Designing a nanobody against fungal isopentenyl-diphosphate Delta-isomerase

The target is a fungal isopentenyl-diphosphate Delta-isomerase: MWPSRTRDAVCANRETIPTANPCASCPRCVSSSTPTTSRWAPRPNKNGLLHRAFSVFLFDGMDRLLLQQRADEKITFPGFWTNTCCSHPLMVPDEVVEEDQRGARNAAQRKLEHELGIPESDVPLSSLKYLTRIHYLAPSDGVWGEHEIDYIFIMRAENVTLNPNPNEVKDTKYVTREELKQMFKDAEEDKVKLTPWFRLIAESFLFQWWNNLDDLDSMKDVNTIHRM

The starting nanobody, numbered sequentially along its chain, is: DVQLVESGGGLVQAGGSLGLSCAASGTIFYILKAGWYRQAPGKQREMVATSNNLGNTEYADSAKGRFTISRDNAKNTVYLQMNSLKPEDTAVYYCNYDIITRSGKIRNYWGQGTQVTVSS

Predicted structure:
């Protein structure tokens, strides 16, 4: 059950057509995604604004990672495989609270339901284990790039029910460590497409976290922004 | 496509200093690893310094304490500050990047090189 049926999540649910038009309730008029090929939609990034984002990595009872494939209708990175869920918190009261990353947790819970159909009851806020924040620039051609601060959550859940929203998600799958490494090899040969931020996280942190799922508290770096 | 352009090379007296820079342009999502390498006449190319995406650096024994690698991710530029230069530091210096492209692939690029000559 999703909490809203309105269009107030226009930046989160649909592409924002004018990016120079500030959205009071939408913090992601500019996404963390970078422009891809010439067939991609234009990315407006003239303001160089700092954007909050979140990334969720969901592992099942066999320690397999849930991936999503972005829908073909997405403006950025259509058809690309990526981590379980990533998006931007809305500029609304429940999603702007910074204490204990509550705003980002609320946004993650909402988007897990919106994109993957995972009911809110299957995503207690405490099950979203915050690990760290990652800052990276989304450079664009000769222009000051978009700054992203990405809040990283890991969630372990043996048996969530998936009901993917076809407007957001084309496909899903659970992968082992070895299967993901093979997907990255396949991407080098253009056999599969993986988002660049997912690649960055995988090259930097993901396998270390994956190898220590039973000891995530030792992996937390809550007071640091990793400037990437 | 991506291009790397080195600058800052030249002639310097022993004991002097030089700063090298390597600017990357093109369709880059992120620079994972950057490094400086050098090749003296008749010798194999060798690593001088590297910096990874987490800020960890490595130096060849010959560079430790004298050379410093640094990054400016906003400019896609890597620097090598070389102090206390010796004649044996004479070489062509090359930058090398491992990058994540905007399509999520890892690609490696070399610069064309810049000459550093240290006179006695």
């Amino acid at each position: 059950m999703w909490p809203s049926r309105t269009r107030d999540a226009v930046c989160a649910n649909r592409e924002t057509i004018p990016t120079a038009n500030p959205c009071a309730s939408c913090p992601r008029c500019v996404s963390s995604s970078t422009p891809t090929t010439s067939r991609w939609a234009p990315r407006p990034n003239k303001n160089g604004l700092l954007h909050r984002a979140f990334s969720v990595f969901l592992f099942d009872g066999m320690d397999r990672l849930l991936l999503q494939q972005r829908a073909d209708e997405k403006i950025t990175f259509p058809g690309f495989w990526t981590n379980t869920c990533c998006s931007h918190p809305l500029m609304v009261p429940d999603e702007v609270v910074e204490e204990d990353q509550r705003g980002a947790r609320n946004a993650a819970q909402r988007k897990l339901e919106h994109e993957l159909g995972i009911p809110e009851s299957d995503v207690p806020l405490s099950s979203l284990k915050y690990l760290t924040r990652i800052h990276y620039l989304a450079p664009s051609d000769g222009v000051w790039g978009e700054h992203e601060i990405d809040y990283i959550f890991i969630m372990r859940a043996e048996n969530v029910t998936l009901n993917p929203n076809p407007n957001e998600v084309k496909d899903t799958k659970y992968v082992t460590r070895e299967e993901l490494k093979q997907m990255f090899k396949d991407a080098e040969e253009d056999k599969v497409k993986l988002t660049p931020w997912f690649r960055l996280i995988a090259e930097s942190f993901l396998f270390q976290w994956w190898n220590n799922l039973d000891d995530l508290d030792s992996m937390k770096d809550v007071n640091t922004i990793h400037r990437m | 496509d991506v291009q790397l352009v080195e600058s800052g090379g030249g002639l310097v007296q022993a004991g002097g200093s030089l700063g090298l820079s390597c600017a990357a342009s093109g369709t880059i999502f992120y620079i994972l690893k950057a490094g400086w390498y050098r090749q003296a006449p008749g010798k194999q190319r060798e690593m001088v310094a590297t910096s990874n995406n987490l800020g960890n650096t490595e130096y060849a024994d010959s560079a430790k304490g004298r050379f410093t690698i640094s990054r400016d991710n906003a400019k896609n530029t890597v620097y090598l500050q070389m102090n206390s230069l010796k004649p044996e530091d004479t070489a062509v210096y090359y930058c090398n990047y491992d990058i994540i492209t905007r399509s999520g692939k890892i690609r490696n690029y070399w610069g064309q090189g810049t000459q550093v000559t240290v006179s006695s």

Every structure and every effect on binding described here is a computed prediction, and none has been measured.

1. The first replacement is I106->F, in CDR3 of the starting design, which is our incumbent, meaning the best design so far. Binder I106 rests against target R199 and E203, and its backbone hydrogen bonds to target E188. The predicted outcome for binding is a steep decline. The variant cannot be placed reliably on the target, so there are no new contacts to inspect. One possibility is that a rigid ring is too bulky for the space that isoleucine occupies against this helix.

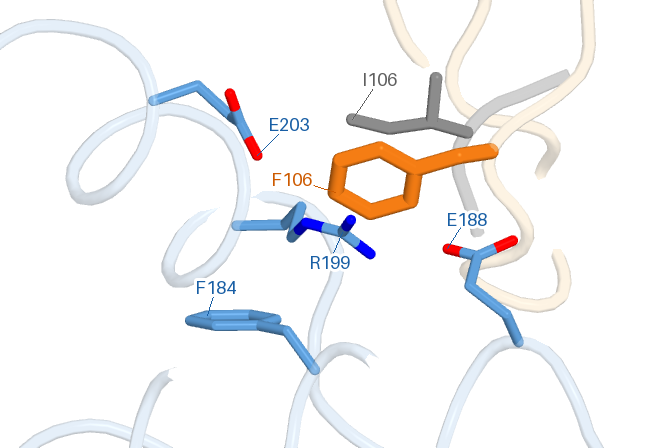
I106->F laid onto the incumbent's pose near target F184, E188, R199 and E203, with the old side chain gray, the new one orange and the target's residues blue. In every panel, a dashed line is a polar contact in that particular model; the text goes by what most predictions agree on, which may be fewer bonds.

2. The replacement I106->E puts a negative charge at the same position, where isoleucine lies along target R199 and E203. Much weaker binding is computed, and again no trustworthy pose emerges. Glutamate might have paired with R199, but it would also sit near the acidic E203 and E188. Taken with the phenylalanine result, this suggests a preference for a compact aliphatic group. Remember that charged residues have hydrocarbon stems, which can offer a nonpolar surface.

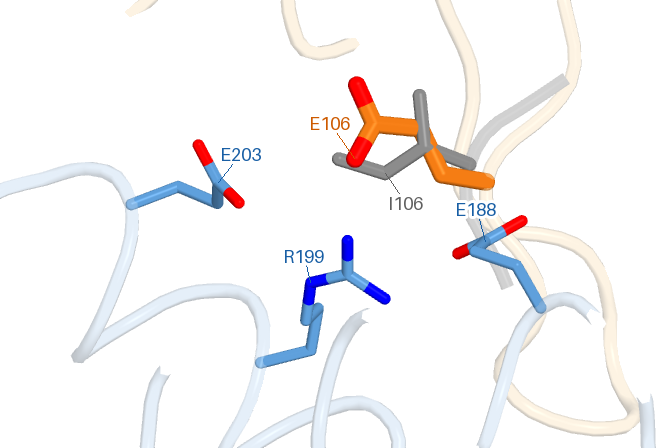
I106->E laid onto the incumbent's pose, with target E188, R199 and E203.

3. In CDR2, N53->W exchanges a small amide, hydrogen bonded to target S204, for the largest side chain. Versus the incumbent, this variant is probably the weaker binder by far. Its position on the target is left uncertain. The likely cost is twofold: the amide's hydrogen bond is removed, and the indole may have no room where asparagine sits.

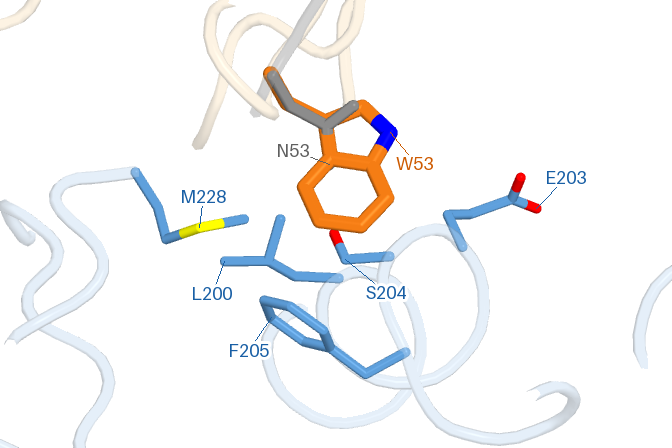
N53->W laid onto the incumbent's pose, with target L200, E203, S204, F205 and M228.

4. The replacement L32->Y alters a CDR1 leucine that leans on target E203. Predicted affinity is diminished versus the incumbent. The tyrosine still touches E203 and adds a hydrogen bond to its backbone, while binder G104 gains a backbone-to-backbone hydrogen bond with target L194. These contacts do not explain the loss. In general, a new hydrogen bond need not be a net gain, because both partners give up water to form it.

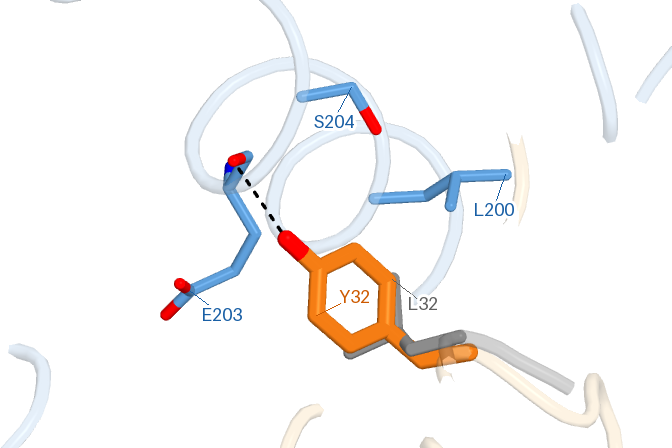
L32->Y beside target L200, E203 and S204.

5. In CDR3, R107->K keeps the positive charge of a residue that forms a salt bridge with target E188. This variant is expected to bind about as well as the incumbent. The lysine has no lasting contact with the target, and the backbone bond between binder G104 and target L194 appears again. Either the salt bridge contributes little or the new bond offsets its loss. With no clear gain, R107 stays.

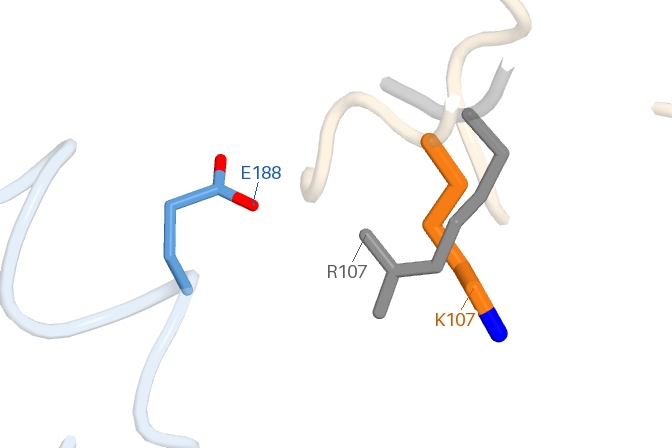
R107->K beside target E188.

6. The replacement I100->V removes one carbon from a CDR3 side chain nestled against target P196, R199 and L200. The modelled outcome is a decline in binding. Valine keeps the contacts with P196 and R199 but no longer reaches L200. The extra length of isoleucine appears to complete the packing on this helix, so even a conservative replacement carries a cost.

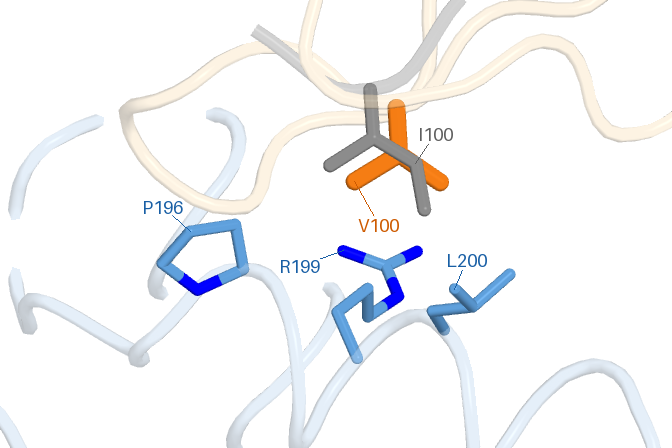
I100->V with target P196, R199 and L200.

7. In CDR2, L54->W enlarges a hydrophobic residue that sits against target F205. The computed result is weaker binding. Tryptophan retains F205 and extends to target S204 and H226, so it touches more of the target while faring worse. A reasonable inference is that the shape of the fit matters more here than its extent, and that a flat indole fits less well than a branched leucine.

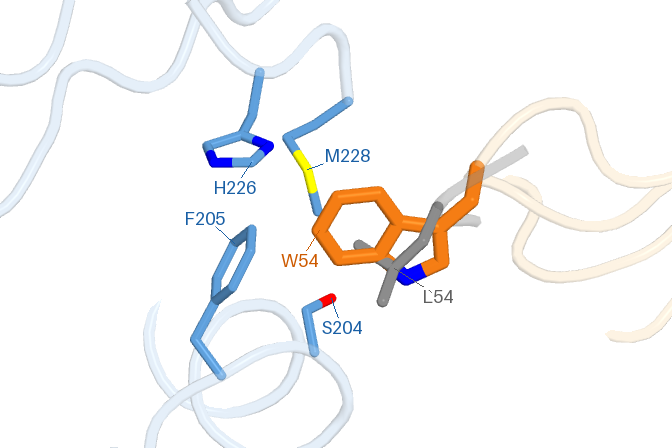
L54->W with target S204, F205, H226 and M228.

8. The replacement L54->K puts a flexible, charged chain in place of the same leucine on target F205. Compared with the incumbent, the variant is predicted to be a far weaker binder. No dependable bound arrangement is found. Lysine can interact favorably with aromatic rings, but here the cost of bringing its charge into a nonpolar contact probably dominates.

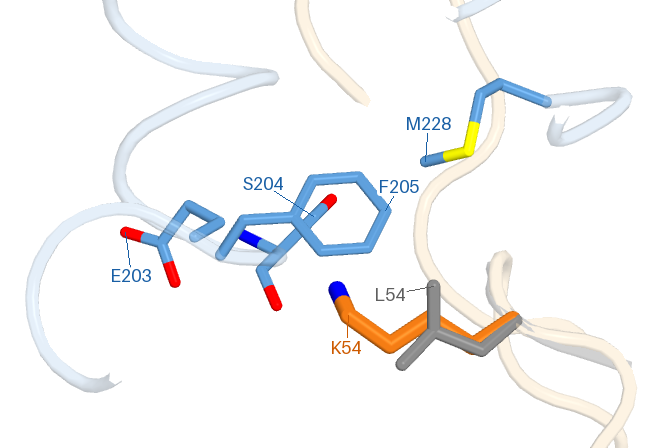
L54->K laid onto the incumbent's pose, with target E203, S204, F205 and M228.

9. In CDR1, Y30->N trades an aromatic ring touching target L200 and M228 for a short, polar amide. Predicted affinity is improved over the incumbent. Asparagine stays against L200 and gives up M228, so its own contacts offer no obvious reason for the gain. Perhaps tyrosine crowds the end of the target chain, and a smaller residue lets the neighboring loops settle. This variant becomes the incumbent, and N30 is carried forward.

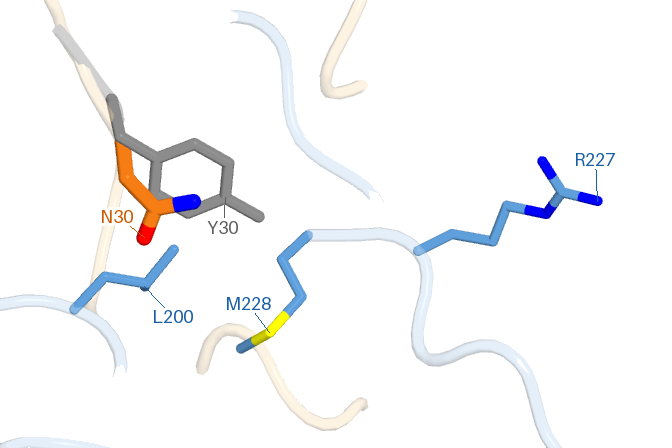
Y30->N with target L200, R227 and M228.

10. The replacement L54->A trims the CDR2 leucine, which in the new incumbent contacts target M228 as well as F205. The variant is expected to bind less tightly than the incumbent. Alanine only grazes target S204, and binder F29 loses a contact that it makes with target Y136 in the incumbent. A methyl group seems too short to reach the hydrophobic patch, and losing that support may also disturb CDR1.

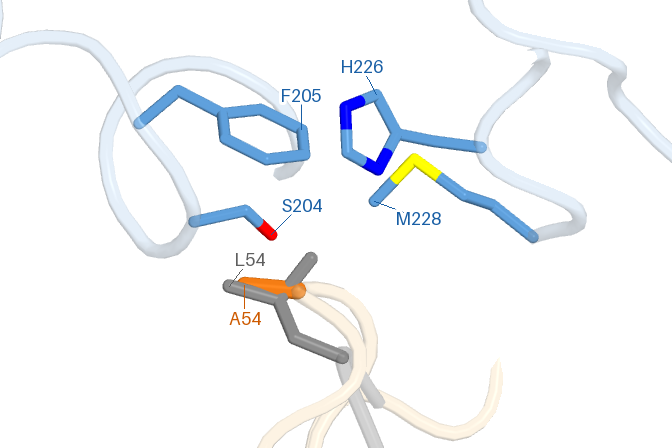
L54->A with target S204, F205, H226 and M228.

11. In CDR1, F29->W enlarges a ring surrounded by target Y136, P139, P196, W197 and L200. The predicted outcome for binding is essentially no change. Tryptophan touches the same residues. Elsewhere, binder R102 settles against target F77, binder K105 meets target E188, and binder G104 forms its backbone bond with target L194. This aromatic and proline-rich patch apparently accepts either ring, but the added contacts bring no clear benefit, and F29 stays.

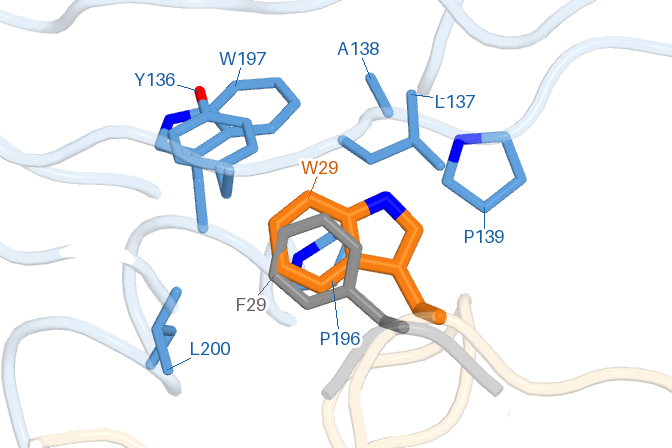
F29->W among target Y136, L137, A138, P139, P196, W197 and L200.

12. The replacement L54->Y places a phenol where leucine meets target F205 and M228. Binding is computed to be much weaker. The nanobody shifts on the target, tyrosine lies against S204 instead of the hydrophobic pair, and binder F29 loses target Y136. Tryptophan, lysine, alanine and tyrosine have all fallen short of leucine, which suggests a need for a medium-sized nonpolar group. The heaviest losses come with lysine and tyrosine, perhaps because both end in a polar tip.

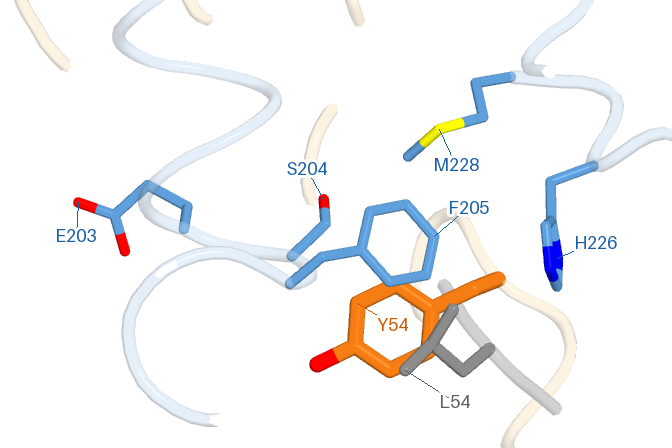
L54->Y with target E203, S204, F205, H226 and M228.

13. In CDR3, I100->M substitutes an unbranched chain for the isoleucine on target P196, R199 and L200. Versus the incumbent, this variant is predicted to be much the weaker binder. Methionine touches the same residues, so the contacts alone do not account for the drop. It may fill the space less snugly or pay more to hold its flexible chain still. Together with valine, it suggests that both length and branching matter here.

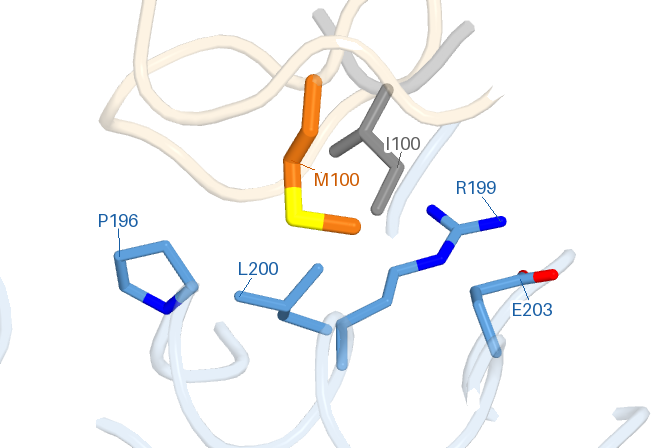
I100->M with target P196, R199, L200 and E203.

14. The replacement N53->W returns, now in the design carrying N30, where binder N53 hydrogen bonds to target S204 and also touches M228. Modelled affinity is sharply diminished versus the incumbent. As before, the variant finds no convincing placement. Whatever room the smaller residue at binder position 30 provides, it does not seem to make an indole an acceptable substitute for this amide.

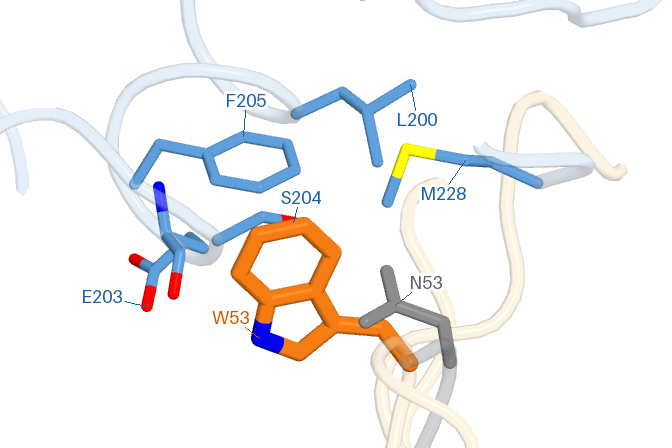
N53->W laid onto the pose of the incumbent carrying N30, with target L200, E203, S204, F205 and M228.

15. In CDR3, R102->N shortens and neutralizes an arginine that only brushes target F77, P139, D141 and P196. The variant is expected to bind far less tightly than the incumbent. Asparagine hydrogen bonds to target D190, lies against D190 and K193, and pairs its backbone with that of target L194. Meanwhile the pose moves, binder N53 loses target M228, and binder R107 loses its salt bridge to target E188. The new local bonds probably come at the expense of the wider fit.

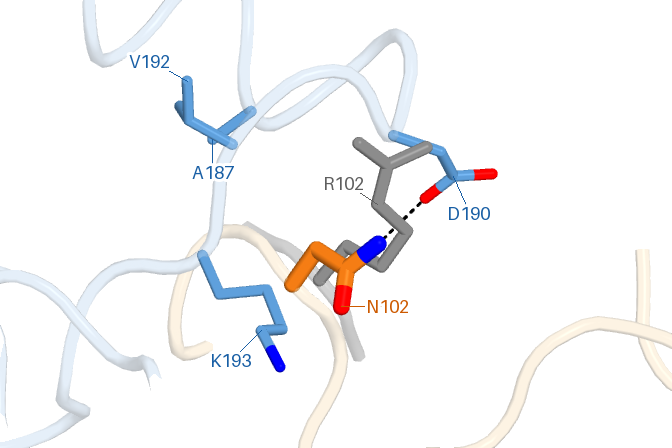
R102->N with the old binder laid onto the new pose, near target A187, D190, V192 and K193.

16. The replacement R102->F puts a nonpolar ring in place of that arginine, with its glancing contacts to target F77, P139, D141 and P196. The predicted outcome for binding is an improvement. Phenylalanine rests on target P139, and binder G104 gains the backbone bond with target L194. That bond also appears in variants that bring no gain, so the ring is the likelier cause. Aromatic faces often pair well with proline, an option that asparagine lacks. F102 is kept, and this variant becomes the incumbent.

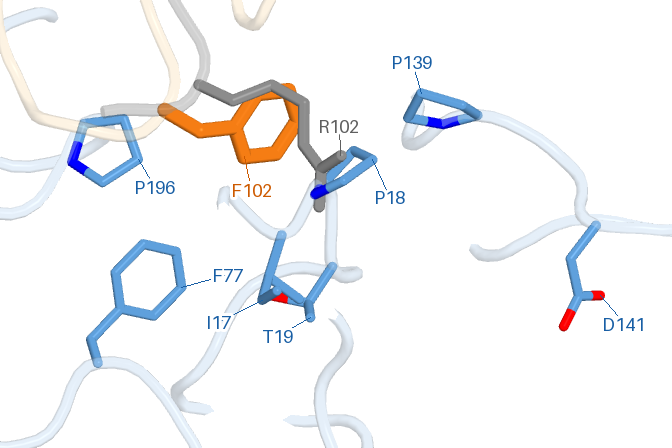
R102->F with target I17, P18, T19, F77, P139, D141 and P196.

The best design overall carries Y30->N and R102->F. It is predicted to bind better than the starting nanobody, and its interface is modelled with confidence.

Its sequence is: DVQLVESGGGLVQAGGSLGLSCAASGTIFNILKAGWYRQAPGKQREMVATSNNLGNTEYADSAKGRFTISRDNAKNTVYLQMNSLKPEDTAVYYCNYDIITFSGKIRNYWGQGTQVTVSS

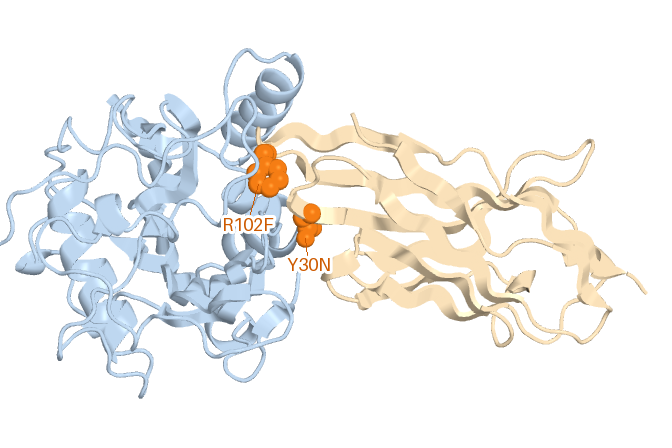
The whole final complex, with the target pale blue, the binder pale orange and the side chains from Y30->N and R102->F as orange spheres.

The predictions favor a binder that lays well-fitted nonpolar side chains along the target's helical surface from P196 to F205. Isoleucine is preferred at binder position 100, against target P196, R199 and L200, and at position 106, against target R199 and E203. Leucine is preferred at binder position 54, on target F205, and does better than tyrosine at position 32, on target E203. Aromatic rings suit binder position 29, where phenylalanine or tryptophan meets the patch around target W197, and position 102, where phenylalanine meets target P139.

Small amides are favored at binder position 30, beside target L200, and position 53, which hydrogen bonds to target S204. CDR3 supplies further polar contacts: the backbone of G104 bonds to target L194 and R199, and that of I106 to target E188. Binder K105 and R107 form salt bridges with target D190 and E188 respectively, although lysine serves about equally well at 107.

The predictions argue against the bulky rings tried at binder positions 32, 53, 54 and 106, against lysine at 54 or glutamate at 106, and against shortening 54 or 100. They also disfavor methionine at 100 and asparagine at 102. On this surface, side chains of suitable size and shape that preserve the overall pose are expected to do better than those that simply add contacts.